# Substitutions in a minibinder against a Lar family restriction alleviation protein

A methionine near the C terminus of the target, a Lar family restriction alleviation protein from Gammaproteobacteria, lay against both helices of a 93-residue minibinder. From this nonpolar patch, the site extended past an exposed proline to a region rich in arginine and lysine. All structures and binding effects described here were inferred by computation, and none was measured.

Target sequence: MTNPICPYCESTSELVKGSVIYPKRPDLADLDMYQCAPCSAYVGCHEGTLKPLGRLANAELRQWKMNVHKVFDPLWRSGAMKRGDAYKALAEEMGIERKDCHVGMFSVDQCKQAYAICKKGALIGALVNNMKSKAVAV

Starting binder sequence: SKKTRKDLYLDEIEKIFTKQYEKLIDLSTALIKAGDGGKESDDWSPANQKKADKILDKKMKKLMKLTEMAIIAAIKGDDKLTERLIKLIEAQN

The predicted pose of the binder on its target:
């Protein structure tokens, strides 16, 4: 077992409480987070665990991950696609394996690629085909 | 071979859906940036993030439902309903 390595300076990150990173956010104070303070990078954990959600992210990467989630998540959150199908379609458009299509692990460049795919509606063909298939079945 | 009227409607529905989807993505981008005048997104309040997510989800669900209804109408050959649903989709956002 080891704490995640900071991708910016290659140092081992430190497990801290959310109050260290967000001192004015009592709603976040008890979260477990991995921090690299010199690089201003951090990542949270899966709920109820110490398993990191992904790689440590500086402010730029955190913003790009948020941008991706906001344009991608509605596809499966709305019920238009199953979550697995949405990730499969995104991975195909990005030219990566489905198992590697995890926004928490994306680089800034991968986030920009995913954002552009979603913003241009490149996944629309999959959505429309799914709707057509449902309509024929009815 | 030559496209049917059904095929032309399905093409039009996909085009209009794509346009409206792009508008919703633009709205999502604007909602992300509306918190605290261009500050980092992790400085947003949780309440503002939830409000933005609810707005986008509601609009996306409505867009998806109208589009599915239009596809069904087009496949069933109900041209009058298809035309009306296309106009409703165009009127979103």
């Amino acid at each position: 077992m080891t704490n995640p390595i900071c991708p910016y300076c290659e140092s081992t990150s430190e497990l801290v409480k959310g109050s260290v990173i967000y001192p004015k956010r009592p709603d976040l104070a008890d979260l477990d987070m991995y921090q690299c303070a010199p690089c201003s990078a951090y990542v949270g954990c899966h709920e109820g665990t110490l398993k990191p959600l992904g790689r440590l992210a500086n402010a730029e990467l955190r913003q790009w991950k948020m941008n991706v989630h906001k344009v991608f998540d509605p596809l499966w959150r709305s019920g238009a696609m199953k979550r697995g199908d949405a990730y499969k379609a995104l991975a195909e458009e990005m030219g990566i394996e489905r198992k590697d299509c995890h926004v928490g692990m994306f680089s800034v460049d991968q986030c920009k690629q995913a954002y552009a795919i979603c913003k241009k509606g490149a996944l629309i063909g999959a959505l429309v085909n799914n709707m057509k298939s449902k309509a024929v079945a009815v | 071979s030559k496209k049917t009227r059904k095929d032309l409607y399905l093409d039009e529905i996909e085009k209009i859906f794509t346009k409206q989807y792009e508008k919703l993505i633009d709205l999502s981008t604007a909602l992300i940036k509306a918190g605290d005048g261009g500050k980092e997104s992790d400085d947003w309040s949780p309440a503002n993030q939830k409000k933005a997510d609810k707005i986008l989800d509601k609009k996306m669900k409505k867009l998806m439902k109208l589009t599915e209804m239009a596809i069904i109408a087009a496949i069933k050959g109900d041209d009058k309903l298809t035309e009306r649903l296309i106009k409703l989709i165009e009127a979103q956002n």

Design 1. Next to the starting design, the p.Tyr21Val variant was predicted to bind better. In binder helix 1, tyrosine had hydrogen-bonded to the backbone of target Val71 and rested against Leu75, Gly121 and Ile124; valine reached only Ile124. The binder shifted, moving its Ile25 onto target Pro74 and breaking the salt bridge from its Asp26 to target Lys119. The smaller side chain may have let the helix seat more favorably. Val21 was carried forward.

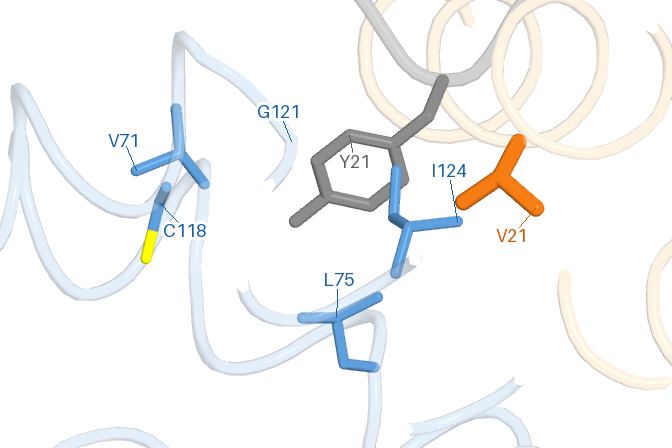
The p.Tyr21Val substitution (old side chain gray, new orange) with target Val71, Leu75 and Ile124 (blue). In every panel, a dashed line is a polar contact in that particular model; the discussion ignores those that don't recur across predictions.

Design 2. Introducing p.Ile75Tyr into binder helix 2 decreased predicted affinity relative to the best design so far. Tyrosine kept the contact with target Ala135 and added Val136, but binder Ile25 and Leu56 left target Pro74 and Ser78, respectively. These distant losses may have outweighed the gains, which included a restored salt bridge to target Lys119.

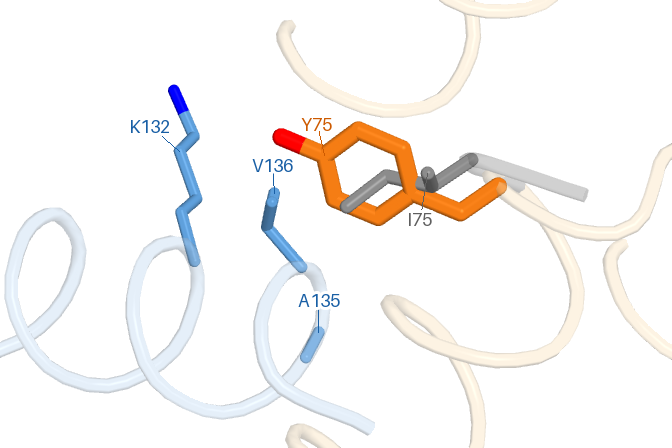
The p.Ile75Tyr substitution beside target Lys132, Ala135 and Val136.

Design 3. The modelled affinity conferred by p.Asp43Glu and p.Pro46Met trailed that of the best design so far. In the binder loop, Asp43 had lain against target Arg25 and hydrogen-bonded to it through the backbone, whereas glutamate only grazed target Tyr22 and Arg25. In helix 2, Pro46 had lacked a stable partner, and methionine merely brushed target Arg25 and Leu28. The pose shifted, and neither substitution could be blamed individually.

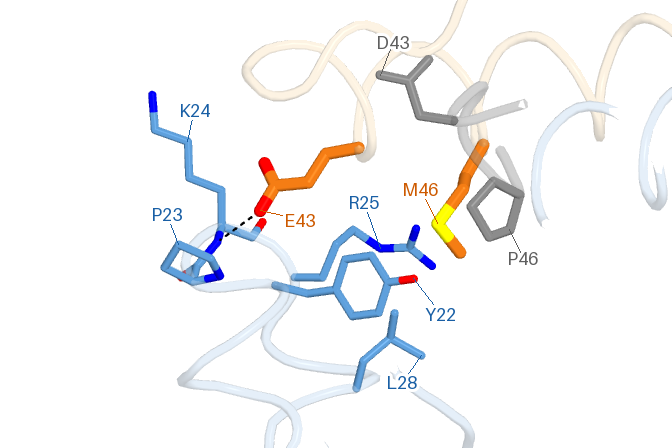
The p.Asp43Glu and p.Pro46Met substitutions near target Tyr22, Arg25 and Leu28, with the old binder superposed on the new pose.

Design 4. Compared with the best design so far, the p.Ile71Phe variant was expected to bind less well. In binder helix 2, isoleucine had contacted target Met131 and Lys132, and the ring also reached Val128. However, the binder moved and its Asp43 lost the hydrogen bond to target Arg25, suggesting that the added bulk carried a cost elsewhere.

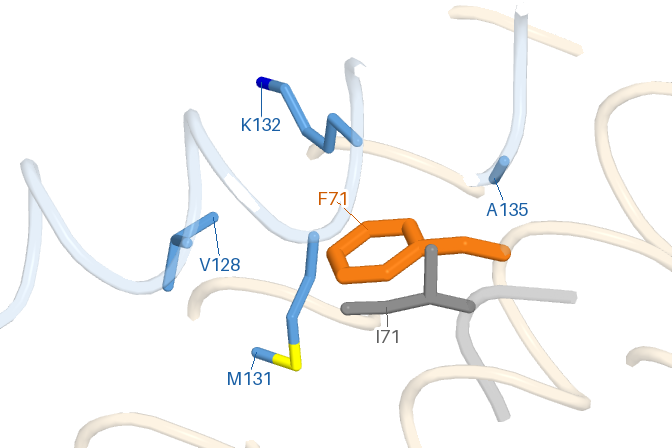
The p.Ile71Phe substitution beside target Val128, Met131 and Lys132.

Design 5. Introducing p.Leu56Phe and p.Ile72Tyr into binder helix 2 lowered computed affinity. Phe56 met target Pro74 and Ser78 as leucine had, while Tyr72 scarcely reached target Ala135, against which isoleucine had packed. Neither ring found a new partner, and binder Ile25 left target Pro74 for Val71. The individual effects were not separated.

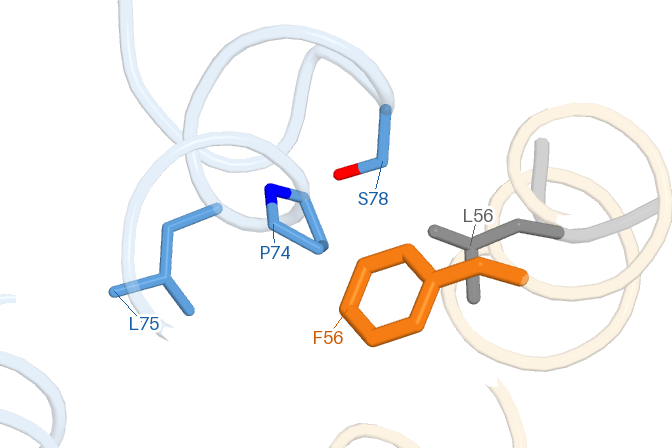
The p.Leu56Phe substitution with target Pro74, Leu75 and Ser78.

Design 6. Predicted affinity with p.Gln49Leu fell short of that of the best design so far. Glutamine in binder helix 2 had rested against target Arg77, but leucine made no lasting contact, and binder Leu56 lost target Pro74 and Ser78. A polar amide probably suited this charged surface better than a branched hydrocarbon.

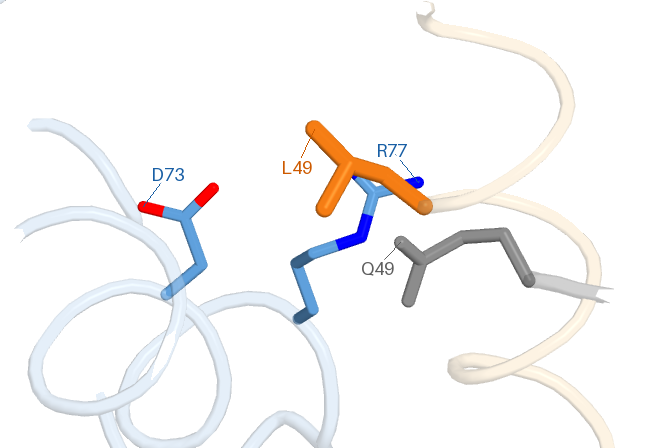
The p.Gln49Leu substitution near target Asp73 and Arg77.

Design 7. Next to the best design so far, the p.Ile71Ser variant was predicted to bind far worse. Isoleucine had covered target Met131 and Lys132, a surface that a small, polar serine would be expected to shield poorly. The variant could not be placed reliably on the target, so its contacts were unknown.

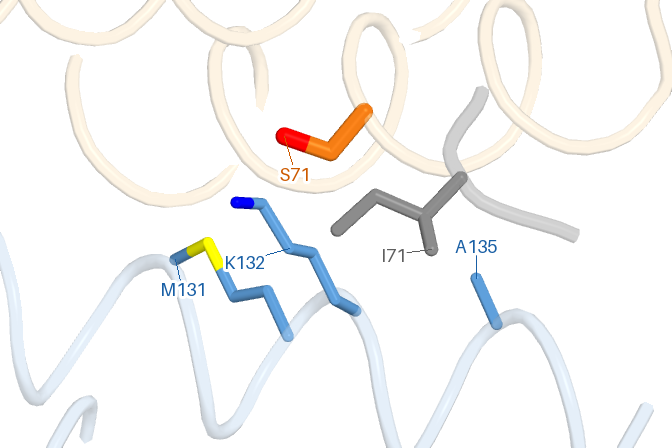
The p.Ile71Ser substitution with target Met131, Lys132 and Ala135.

Design 8. Introducing p.Glu14Met and p.Glu68Asp greatly decreased predicted affinity. Glu14 in binder helix 1 had contacted target Val128 and formed a salt bridge with Lys132, while Glu68 in helix 2 had lain along target Met131. Methionine removed a charge and aspartate shortened a side chain, so either could have weakened this patch. No dependable binding pose emerged.

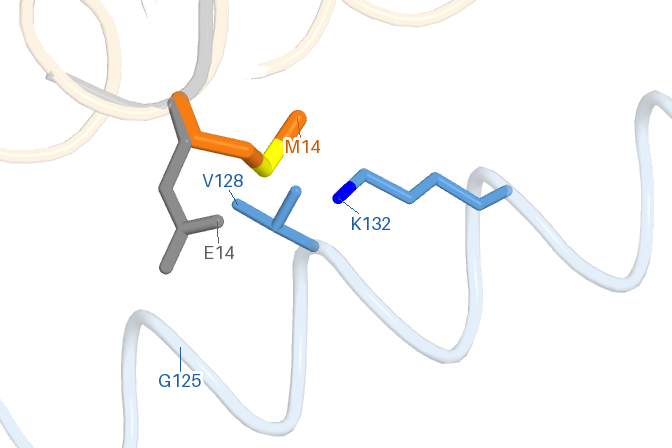
The p.Glu14Met substitution near target Val128 and Lys132, with the variant superposed on the earlier pose.

Design 9. The computed affinity conferred by p.Asp53Glu was below that of the best design so far. Aspartate in binder helix 2 had formed a salt bridge with target Arg77; glutamate still touched the arginine, but the bridge was lost and the pose changed. Since the charge was conserved, the pairing probably depended on side-chain length.

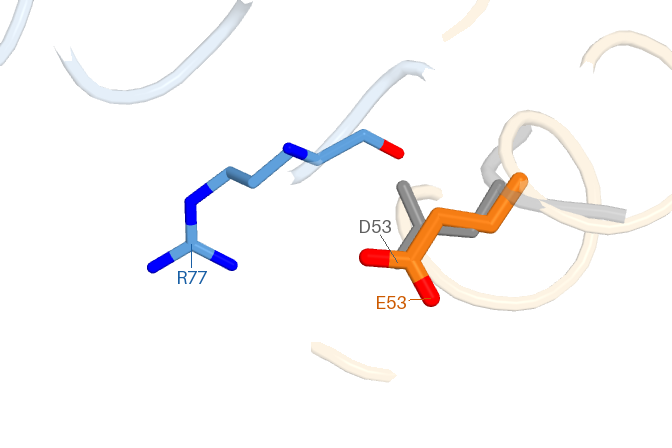
The p.Asp53Glu substitution beside target Arg77, with the old binder superposed on the new pose.

Design 10. Against the best design so far, still design 1, the variant with p.Ile16Leu and p.Ile71Phe was modelled as binding worse. Neither residue at position 16 of binder helix 1 engaged the target consistently. Phe71 again added target Val128, while the binder shifted and lost its Asp43 hydrogen bond to target Arg25. The resemblance to design 4 suggested a similar cause.

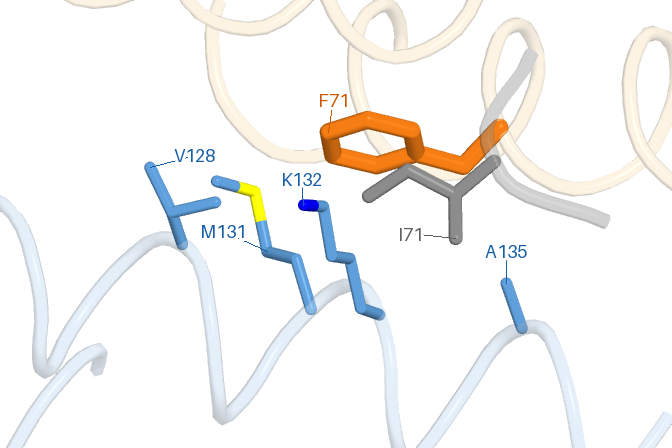
The p.Ile71Phe substitution among target Val128, Met131, Lys132 and Ala135.

Design 11. Introducing p.Ser28Arg and p.Ile71Phe greatly increased predicted affinity. In binder helix 1, serine had hardly reached target Pro74, whereas the long arginine packed against it, despite the like charge of nearby target Arg77. Phe71 added target Val128, and binder Ile72 and Ile75 gained target Val138 and Val136, respectively. Because p.Ile71Phe alone had fared worse, Arg28 made the difference in this background, perhaps by covering the proline. Arg28 was not tested alone, so the need for Phe71 remained unknown. Both were carried forward.

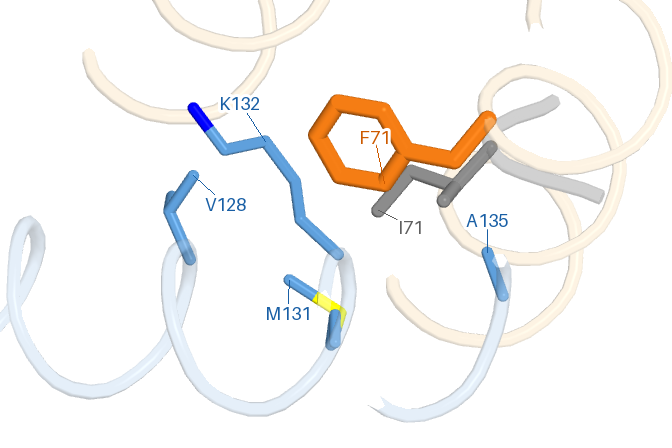
The p.Ile71Phe substitution with target Val128, Met131 and Lys132.

Design 12. The expected affinity with p.Phe17Met trailed that of the best design so far, now design 11. The ring in binder helix 1 had spanned target Ile124, Leu127, Val128 and Met131. Methionine retained only Val128 and Met131, and the pose shifted. A narrow, flexible chain apparently filled this broad hydrophobic surface less well.

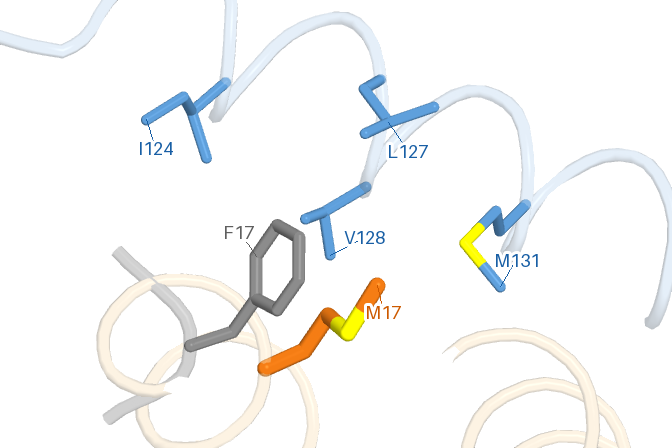
The p.Phe17Met substitution among target Ile124, Leu127, Val128 and Met131.

Design 13. Next to the best design so far, the variant with p.Ile25Leu and p.Asp57Arg was predicted to bind worse. Leu25 in binder helix 1 kept the contact with target Pro74. In helix 2, Asp57 had only skimmed target Ser78, whereas arginine packed against it and hydrogen-bonded to the backbone of target Arg77. The binder shifted, however, losing its Asp53 salt bridge to target Arg77 and its Trp44 contact with target Lys70. Either substitution could have caused these losses.

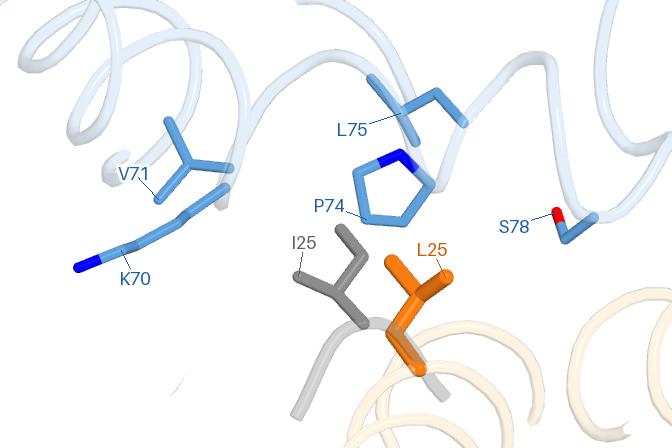
The p.Ile25Leu substitution near target Val71, Pro74 and Leu75.

Design 14. Introducing p.Asp43Ile into the binder loop raised computed affinity. In the best design so far, aspartate had made only glancing contact with target Arg25. Isoleucine settled against target Tyr22 and Leu28, and neighboring binder Asp42 gained a hydrogen bond to that tyrosine. A hydrophobic side chain probably suited this nonpolar spot within an otherwise charged region. Ile43 was carried forward.

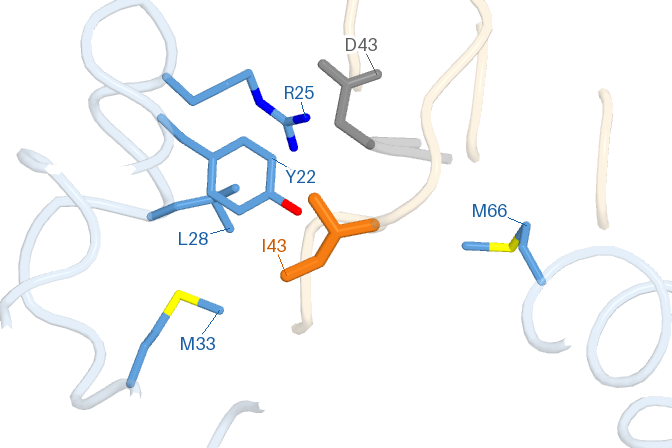
The p.Asp43Ile substitution with target Tyr22, Arg25 and Leu28.

Design 15. The predicted affinity conferred by p.Asp57Lys roughly equaled that of the best design so far, now design 14. Lysine in binder helix 2 lay against target Arg77 and Ser78, where aspartate had just grazed Ser78. Charge repulsion may have offset the added packing, and the substitution was not retained.

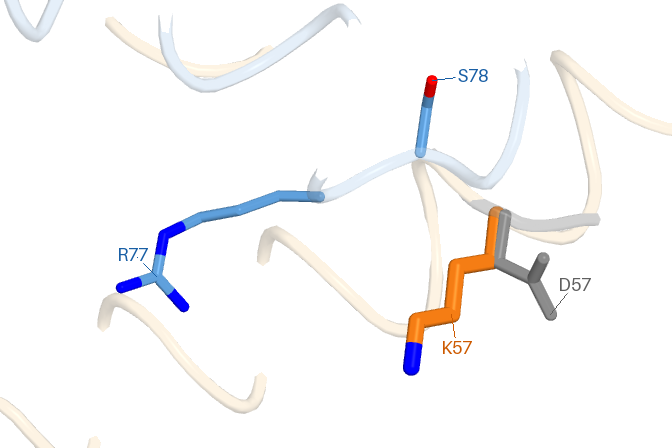
The p.Asp57Lys substitution beside target Arg77 and Ser78.

Design 16. Compared with the best design so far, the p.Asp36Glu variant was expected to bind about equally well. Either acid in binder helix 1 formed a salt bridge with target Arg25. Glutamate avoided the close approach to target Asp27, but binder Leu56 lost target Pro74, possibly canceling any benefit. Asp36 was kept.

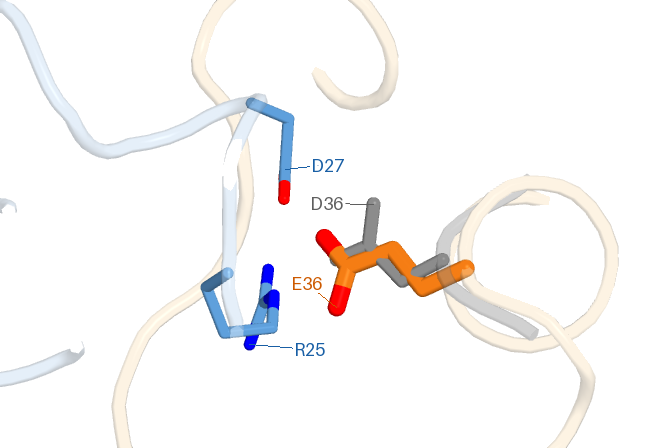
The p.Asp36Glu substitution near target Arg25 and Asp27.

Design 14 was the best overall and was predicted to bind far better than the starting design. It carried p.Tyr21Val, p.Ser28Arg, p.Asp43Ile and p.Ile71Phe.

Final binder sequence: SKKTRKDLYLDEIEKIFTKQVEKLIDLRTALIKAGDGGKESDIWSPANQKKADKILDKKMKKLMKLTEMAFIAAIKGDDKLTERLIKLIEAQN

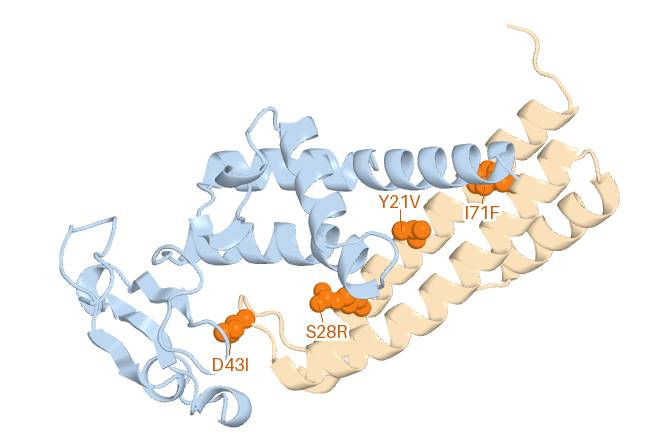
The final complex, with the target pale blue, the binder pale orange and the substituted side chains as orange spheres.

The predictions favored a binder that covered the target helix around Met131 with an aromatic ring at position 17, a compact nonpolar residue at 21 and a sizable hydrophobe at 71. They also favored arginine at binder position 28 against target Pro74, at least alongside Phe71, and isoleucine at 43 against target Tyr22 and Leu28. Binder Glu14, Asp36 and Asp53 supplied acidic partners for target Lys132, Arg25 and Arg77, respectively; position 36 accepted either acid, whereas 53 preferred the shorter. Within the binder, the predictions argued most strongly against serine at 71 and the pairing of Met14 with Asp68, and also against Met17, Leu49 and Tyr75. Added bulk generally brought no predicted benefit when its local gains came with losses elsewhere, the Arg28 and Phe71 pair being the exception.